Designing a minibinder against a Sesamum Gag-pol polyprotein

The target was a sequence from the Gag-pol polyprotein of Sesamum, possibly a single domain: MAEPISVAIPITPKVDFTDLPKKFSGQFFKRWQQRMKIWLTMKGLLTVIQVIRPEPTDTNPRTAEIEQWTEKDQIGRGAILSALSGTLFDVYCADSYTAKSLWDELA

The starting binder was this 64-residue miniprotein: SLEEAIKKVKKKVPDLKAVFKALMKLSDDYYDKAVAEGGEKAEEEVDEEELEKFLIDFLERILN

Predicted starting complex, target first:
């Protein structure tokens, strides 16, 4: 008996995706955006589409802010991608997109 | 703001699933009404600030 390997499953221990809004299929984009905003807000993730990665300085590395942003960004990006169907997922799954740049590009 | 109203509700209400479902339904109904009155193009013309005020009003009624 082969046991499952969790390598292909994203690690999101604190955020539940089972209540994610219906996938965007090409129609009624604005209501889909509003649904996603509500979902992100309820999960404490709205900042991922509002703010960019904190910029460190020589005197202020902002390590904790960057770590928190990075964790939320990964979760938010995954959620938005999981709510996209078909070809949109293929276009936007590239690692170069953050949650915010993905969100802004879709608009 | 909607975010602030949601934070207040999260502190006061134990069943966030029901609140989430209600917000989704109210949001969808708002867009459905616009489309019924003005066709598919009305979807893009919905005033998001007014929609958010509508959702905030709902949440405030829960808090009271």
């Amino acid at each position: 008996m082969a046991e499952p390997i969790s390598v292909a499953i994203p690690i999101t221990p604190k955020v539940d995706f089972t209540d994610l809004p219906k996938k965007f299929s090409g129609q009624f984009f604005k209501r889909w955006q509003q649904r996603m905003k509500i979902w992100l807000t309820m999960k404490g993730l709205l900042t991922v589409i509002q703010v960019i990665r904190p910029e460190p300085t020589d005197t202020n590395p902002r390590t904790a802010e960057i770590e928190q942003w990075t964790e939320k960004d990964q979760i938010g990006r995954g959620a938005i991608l999981s709510a996209l169907s078909g070809t949109l997922f293929d276009v936007y799954c590239a690692d170069s997109y953050t949650a915010k740049s993905l969100w802004d590009e879709l608009a | 703001s909607l975010e602030e109203a949601i934070k207040k509700v999260k502190k006061k209400v134990p069943d966030l699933k029901a609140v989430f479902k209600a917000l989704m339904k109210l949001s969808d109904d708002y867009y459905d009404k616009a489309v019924a009155e003005g066709g598919e193009k009305a979807e893009e013309e919905v005033d998001e600030e007014e929609l958010e005020k509508f959702l905030i009003d709902f949440l405030e009624r829960i808090l009271n």

All structures and binding effects described here were computed, and none was measured.

The first mutant had glutamine in place of the binder's Lys10 (helix 1) and serine in place of Val35 (helix 2). Lys10 had hydrogen-bonded to the backbone of the target's Met42, while Val35 had grazed the target's Phe28 and Arg31. After these mutations, the binder was predicted to bind about as before, and the starting sequence remained the working design. Glutamine made the same hydrogen bond, suggesting that it needed a donor but no positive charge.

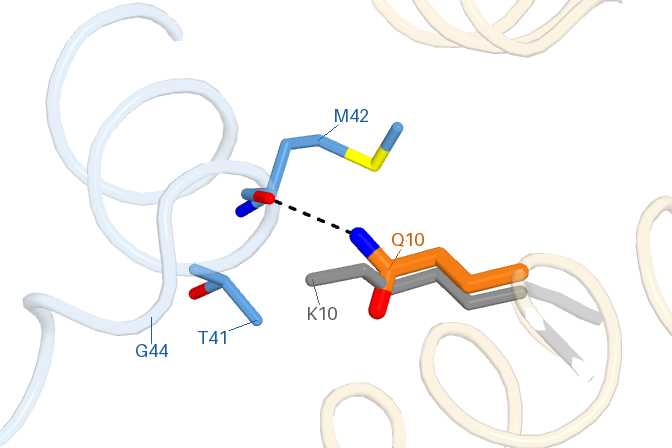
Glutamine in place of Lys10 near the target's Thr41, Met42 and Gly44, with the old side chain gray, the new one orange and target residues blue. Dashes in these pictures mark polar contacts in a single prediction; the discussion ignores those that don't recur across predictions.

Tyrosine in place of Phe20 came with valine in place of Tyr31, both in binder helix 2. Phe20 had rested against the target's Asp19, Ile38, Trp39 and Met42, and Tyr31 against its Lys30, Arg31 and Gln34. The predicted outcome for target engagement was essentially no change, so neither was kept. Tyr20 preserved the packing and added a hydrogen bond to the target's Asp19 backbone, while Val31 reached only Arg31. A gain and a loss may have cancelled.

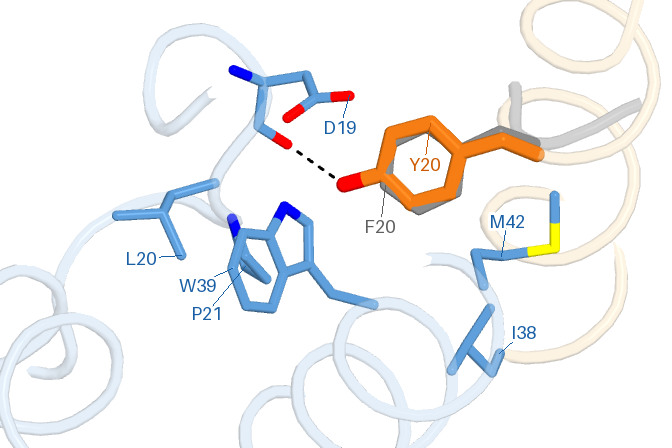
Tyrosine in place of Phe20, with the target's Asp19, Ile38, Trp39 and Met42.

Binder helix 4 received phenylalanine in place of both Leu51, which had packed against the target's Gln34, and Glu52, which had only brushed it. In this mutant, modelled binding was about as strong as in the working design, which stayed unchanged. Both rings lay on the target's Gln34, with Phe51 also reaching Ile38 and Phe52 reaching Lys37. The binder's Lys10 lost its hydrogen bond, however, and the added bulk brought no net benefit.

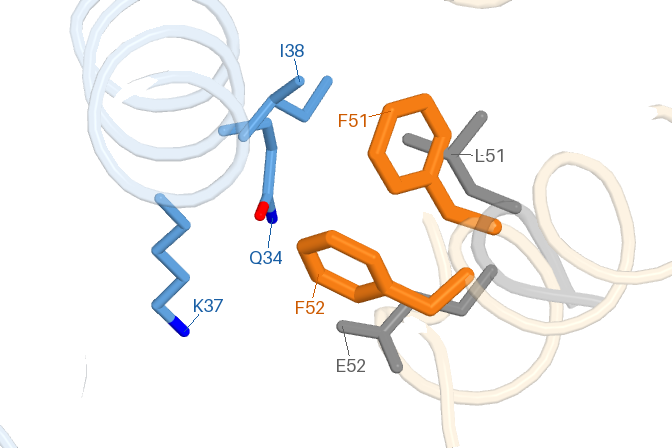
Phenylalanine in place of Leu51 and Glu52, with the target's Gln34, Lys37 and Ile38.

Next came alanine in place of the binder's Glu43 (helix 3) and valine in place of Leu51, the neighbor of the target's Gln34. Glu43 had packed on the target's Phe28 and Arg31, forming both a salt bridge and a backbone hydrogen bond with that arginine. After these mutations, the binder was predicted to bind more tightly, and this became the working design. Ala43 made only glancing contact with the target's Lys30, and Val51 still met Gln34. Elsewhere, the binder's Glu40 gained a hydrogen bond to the target's Phe28 backbone, and its Met24 reached the target's Trp39. Smaller side chains may have let the binder settle better, though neither mutation was tested alone.

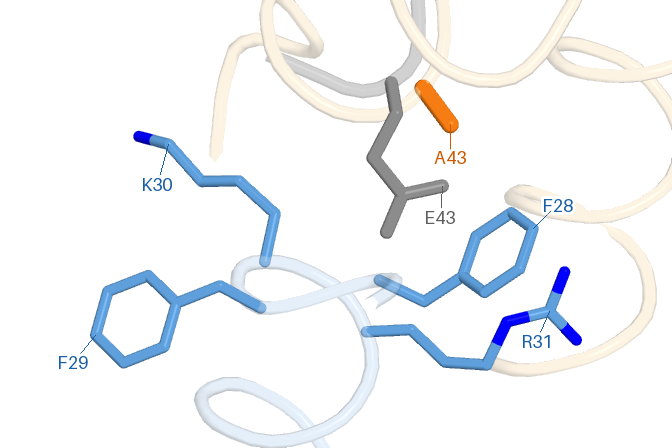
Alanine in place of Glu43, with the target's Phe28, Lys30 and Arg31.

Glutamine was then put in place of both Met24 and Asp28 in binder helix 2. Met24 had packed on the target's Arg35, Ile38 and Trp39, and Asp28 had formed a salt bridge with Arg35. The computed outcome for engagement was a large loss, and the mutant was dropped. Both glutamines hydrogen-bonded to the target's Arg35, but position 24 no longer touched Ile38 or Trp39. Hydrogen bonds were probably poor substitutes for nonpolar packing and a charge pair.

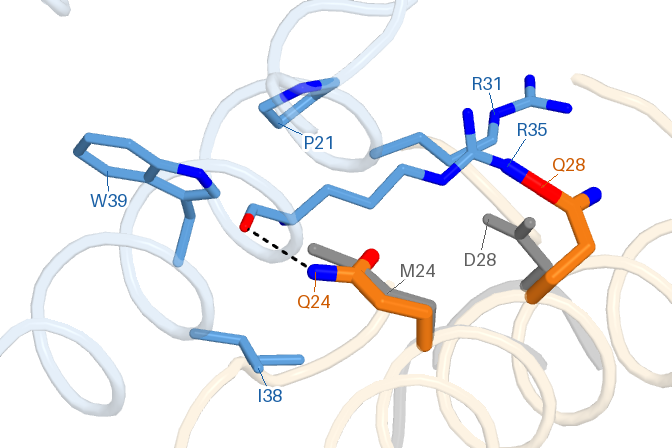
Glutamine in place of Met24 and Asp28, with the target's Arg35, Ile38 and Trp39.

Another mutant combined glutamate in place of Met24, glutamine in place of Ser27 and serine in place of Glu44. Ser27, near Met24 on binder helix 2, had skimmed the target's Gln34 and Ile38. Glu44, in helix 3, had packed along the target's Phe28, Phe29 and Lys30, hydrogen-bonding to the backbone of the latter two. Predicted binding was far weaker than in the working design, which was retained. Gln27 hydrogen-bonded to the target's Arg31, Gln34 and Arg35, but Glu24 kept only Arg35 and Ser44 made no lasting contact. The lost packing and backbone bonds likely outweighed the additions.

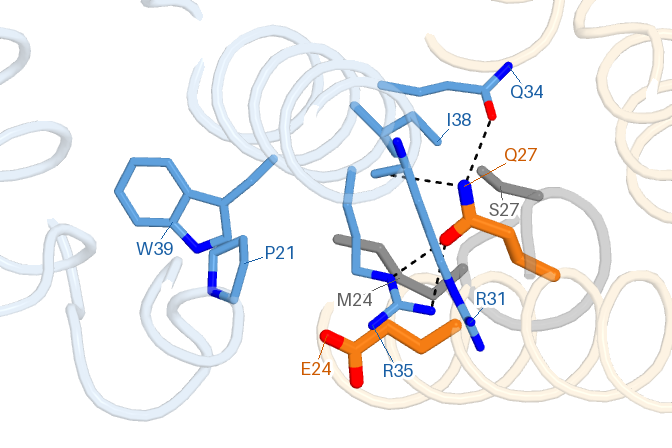
Glutamate in place of Met24 and glutamine in place of Ser27, with the target's Arg31, Gln34, Arg35 and Ile38.

Glycine in place of the binder's Lys10, which had packed on and hydrogen-bonded to the target's Met42, was paired with tyrosine in place of Met24, which had lain against the target's Arg35, Ile38 and Trp39. After these mutations, the binder was expected to bind more loosely, and both were discarded. Gly10 lost contact. Tyr24 reached the target's Pro21 and the Asp19 backbone but missed Trp39, and the binder's Phe20 came away from the target's Ile38. The ring may have crowded its neighbor, and glycine may have loosened helix 1.

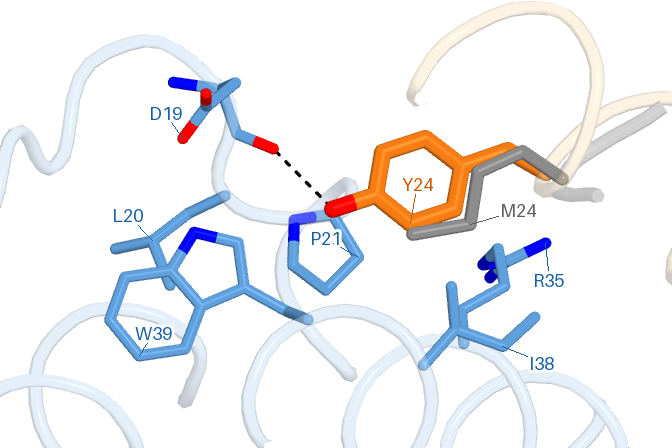
Tyrosine in place of Met24, with the target's Asp19, Pro21, Arg35, Ile38 and Trp39.

Binder helix 2 then took isoleucine in place of Leu23, which had packed on the target's Ile38, and proline in place of Val35, which by now packed on the target's Phe28. The predicted outcome was a severe loss of engagement, and neither was adopted. The binder could not be placed reliably on the target, so contacts offered no explanation. Proline lacks the backbone hydrogen that a helix needs, making it a plausible cause.

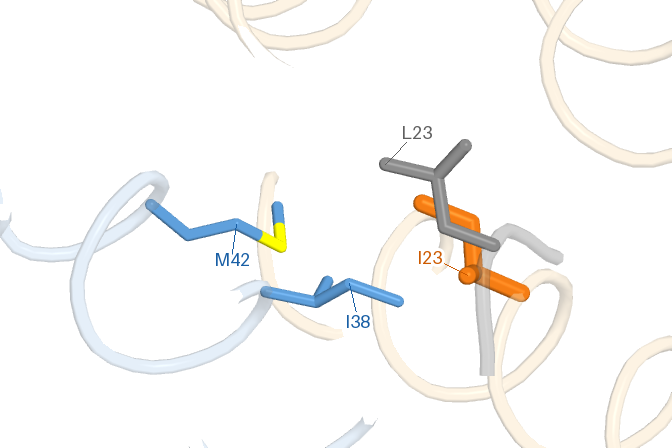
Isoleucine in place of Leu23, with the target's Ile38 and Met42.

Alanine in place of the binder's Tyr31 was tried with proline in place of Glu40 (helix 3). Tyr31 had covered the target's Lys30, Arg31 and Gln34, and Glu40 had packed on its Phe28 and bonded to that residue's backbone. Modelled binding was much weaker than in the working design, and the mutant was set aside. No trustworthy arrangement of the complex emerged. Removing the ring and removing a hydrogen-bonding side chain could each have contributed, as could proline's rigidity.

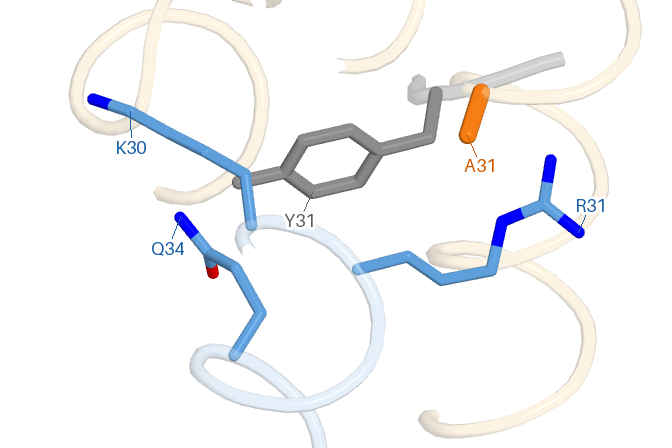
Alanine in place of Tyr31, with the target's Lys30, Arg31 and Gln34.

Tyrosine in place of the binder's Phe20, beside the target's Asp19, Ile38, Trp39 and Met42, returned with phenylalanine in place of Tyr31, which had lain over the target's Lys30, Arg31 and Gln34. After these mutations, the binder was predicted to bind more tightly, and it became the working design. Both rings kept their packing, and Tyr20 again hydrogen-bonded to the target's Asp19 backbone. Comparison with the earlier valine mutant suggested that the new hydroxyl paid off when position 31 stayed aromatic, although the two mutants had different parents.

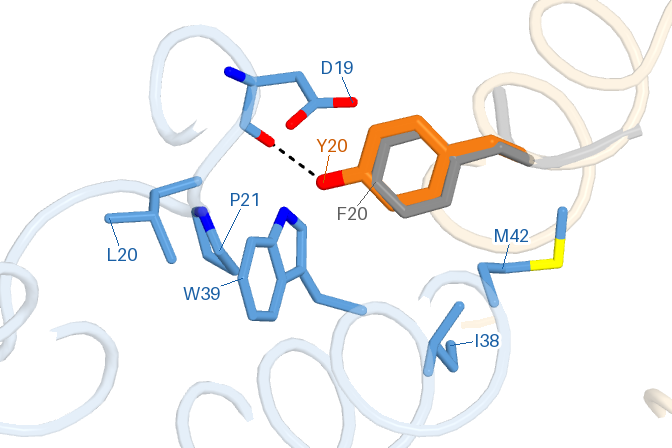
Tyrosine in place of Phe20, with the target's Asp19, Pro21, Ile38, Trp39 and Met42.

The next mutant had tryptophan in place of both Ser27 and Glu45, and aspartate in place of Val46. The binder's Ser27 had lightly touched the target's Gln34 and Ile38, and its Glu45 the target's Lys30. Val46, in the loop after helix 3, had bonded through its backbone to that lysine. The computed outcome was a large loss, so the working design stood. No reliable complex was obtained, leaving the cause uncertain, but tryptophan may simply not have fitted at position 27.

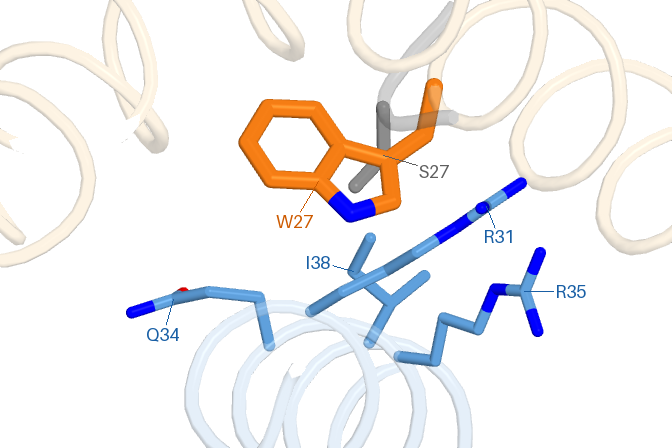
Tryptophan in place of Ser27, with the target's Arg31, Gln34, Arg35 and Ile38.

Glutamate in place of the binder's Ala43, a reversion, accompanied tyrosine in place of Val46. Ala43 had grazed the target's Lys30, to which the Val46 backbone had bonded. Predicted binding was far weaker than in the working design, and both were rejected. Glu43 regained its salt bridge with the target's Arg31, and Tyr46 packed on Lys30 without the backbone bond. The binder's Glu44 also lost its hold on the target's Phe28 and the Phe29 backbone. The restored salt bridge apparently could not compensate.

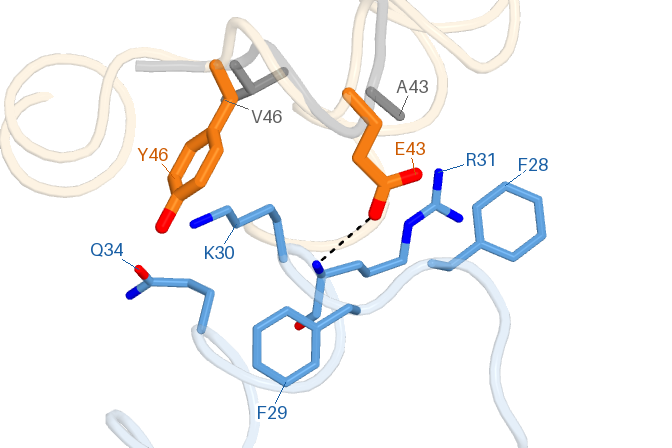
Glutamate in place of Ala43 and tyrosine in place of Val46, with the target's Phe28, Phe29, Lys30 and Arg31.

Phenylalanine in place of the binder's Met24 was combined with glutamine in place of Glu48 (helix 4). Met24 had contacted the target's Arg35, Ile38 and Trp39, and Glu48 had formed a salt bridge with its Lys37. After these mutations, the binder was expected to bind more loosely, and neither was kept. Phe24 held the old contacts and added the target's Met42, while Gln48 turned to Lys30. Binder helix 1 lost contacts with the target's Thr41 and Met42, perhaps because the rigid ring shifted the fit.

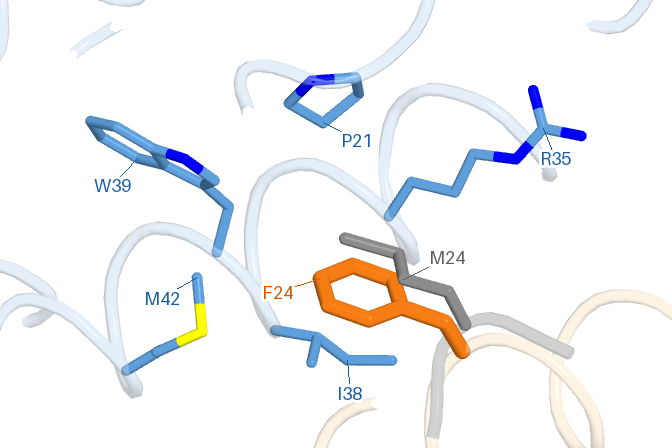
Phenylalanine in place of Met24, with the target's Arg35, Ile38, Trp39 and Met42.

Then came phenylalanine in place of the binder's Leu23, which had rested on the target's Ile38, and tyrosine in place of Glu48, the partner of the target's Lys37. The predicted outcome for engagement was a large loss, and the working design was retained. Phe23 touched the target's Ile38 and Met42, while Tyr48 lay against Lys30, Arg31 and Gln34. The salt bridge to Lys37 disappeared, and the added bulk may have disturbed neighboring contacts.

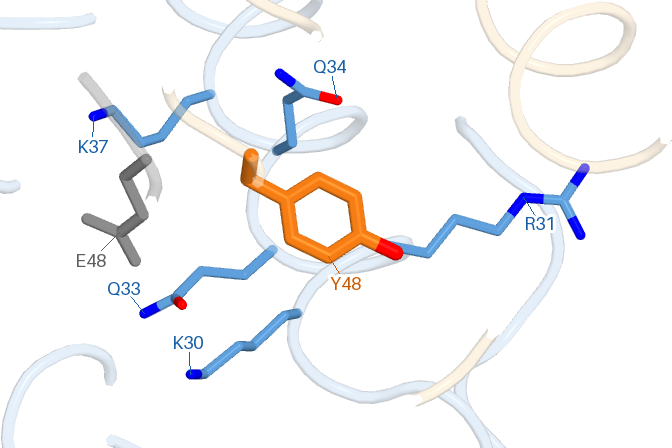
Tyrosine in place of Glu48, with the target's Lys30, Arg31, Gln34 and Lys37.

Binder helix 1 received isoleucine in place of Glu3, which had touched the target's Thr41 and Leu46, and valine in place of Ile6, which had touched its Thr41 and Met42. Modelled binding was about as strong as in the working design, so the mutations were not carried forward. Ile3 kept only the target's Leu46, and Val6 kept both partners. This edge seemed tolerant of modest aliphatic side chains.

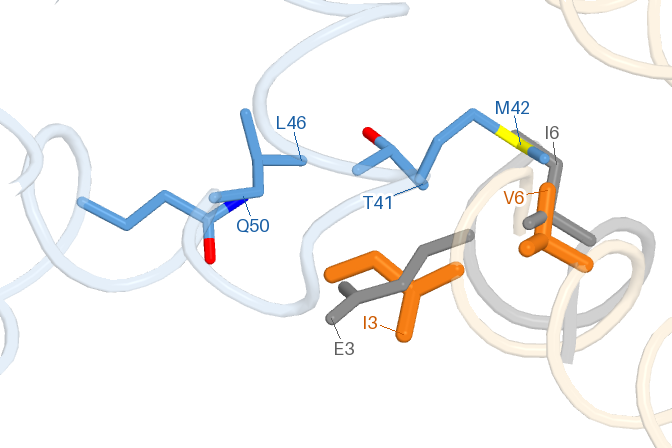
Isoleucine in place of Glu3 and valine in place of Ile6, with the target's Thr41, Met42 and Leu46.

Tryptophan in place of the binder's Tyr20 came with tyrosine in place of Glu45. Tyr20 had packed beside the target's Ile38, Trp39 and Met42 and bonded to its Asp19, while Glu45 had brushed the target's Lys30. After these mutations, the binder was predicted to bind far more loosely, and both were dropped. Trp20 kept the packing but lost the hydrogen bond, and Tyr45 made no stable contact. Since phenylalanine had also lacked that bond, tryptophan's size may have mattered too.

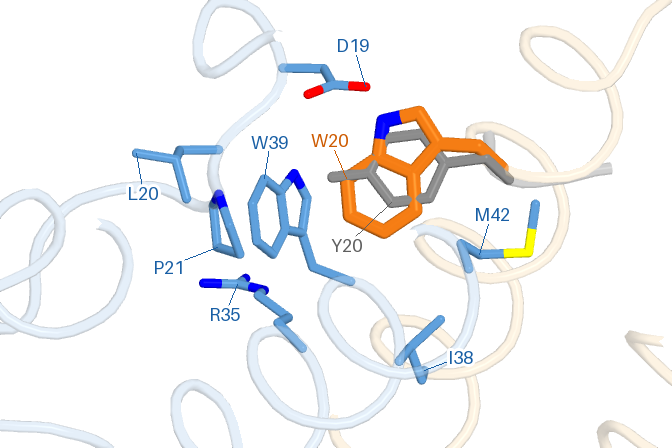
Tryptophan in place of Tyr20, with the target's Asp19, Ile38, Trp39 and Met42.

Another mutant had tyrosine in place of the binder's Ile6, which had packed on the target's Thr41 and Met42, and isoleucine in place of Ala43, which had skimmed the target's Lys30. The computed outcome was a loss of engagement, and the working design stayed. Tyr6 kept only the target's Met42, and Ile43 met Phe28. The binder's Asp28 lost a salt bridge to the target's Arg31, and its Lys10 lost the hydrogen bond to Met42. Either larger side chain might have displaced its neighbors.

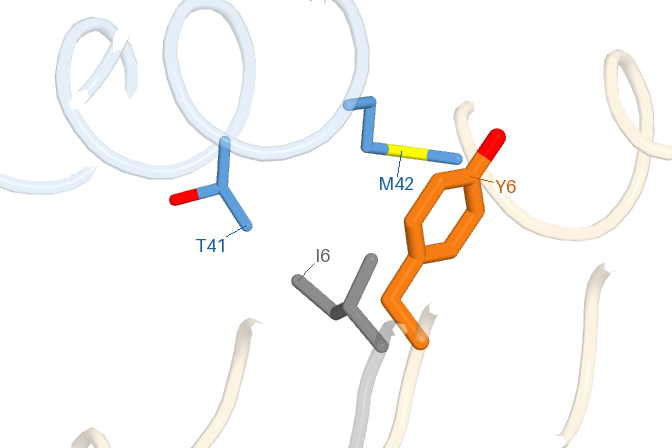
Tyrosine in place of Ile6, with the target's Thr41 and Met42.

Phenylalanine in place of Leu2 (binder helix 1) was tried with histidine in place of Leu16 (helix 2) and leucine in place of Ile62 (helix 4). Leu2 had grazed the target's Gln34 and Leu16 its Met42, while Ile62 had made no lasting contact. Predicted binding was stronger than in the working design, and all three were adopted. Phe2 packed on the target's Ile38 and Thr41, whereas His16 stayed marginal and Leu62 stayed off the interface. The binder's Val19 also reached the target's Met42, though Met24 left Trp39. The new ring offered the simplest explanation, but it was not tested alone.

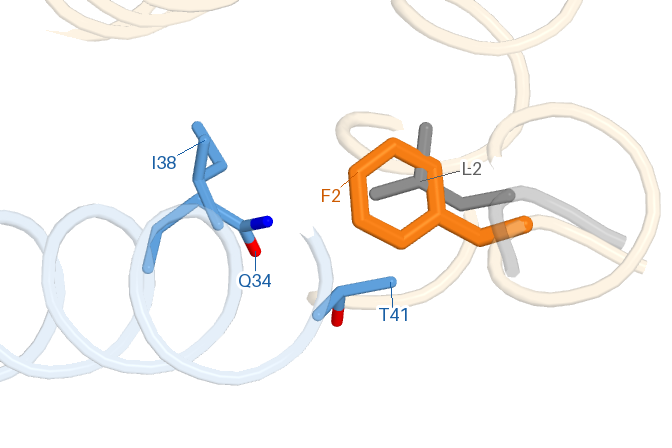
Phenylalanine in place of Leu2, with the target's Gln34, Ile38 and Thr41.

That mutant was the best design overall, with a confidently modelled interface and far better predicted binding than the start. It carried Phe2, His16, Tyr20, Phe31, Ala43, Val51 and Leu62: SFEEAIKKVKKKVPDHKAVYKALMKLSDDYFDKAVAEGGEKAAEEVDEEEVEKFLIDFLERLLN

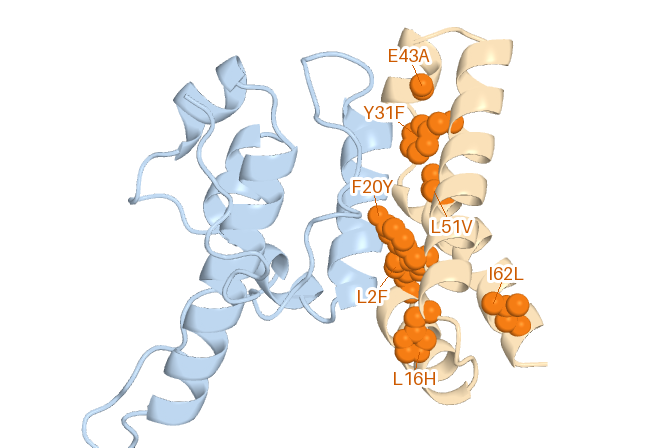
The final complex, with the target pale blue, the binder pale orange and side chains that differ from the start as orange spheres.

The predictions favored nonpolar cover for the target's Ile38, Trp39, Thr41 and Met42. In the binder, this meant phenylalanine at 2, a modest aliphatic residue at 6, leucine at 23, flexible methionine at 24 and tyrosine at 20, whose hydroxyl could reach the target's Asp19 backbone. They also favored an aromatic ring at binder position 31, lying over the target's Lys30, Arg31 and Gln34.

Around this packing, the favored binder offered acids to the target's basic residues: Asp28 and Asp32 to Arg31, Asp28 also to Arg35, and Glu48 to Lys37. Its Glu40, Glu44 and Val46 backbone hydrogen-bonded along the target's backbone from Phe28 to Lys30, with a small alanine at binder position 43.

The predictions disfavored mutants with polar or aromatic replacements for the binder's Met24, tryptophan at 20 or 27, proline at 35 or 40, larger residues at 43, or replacements for Glu44, Val46 or Glu48. Because mutations always came in groups, these remained inferences about individual positions. Extra contacts often failed to improve predicted binding when established ones were lost along the way.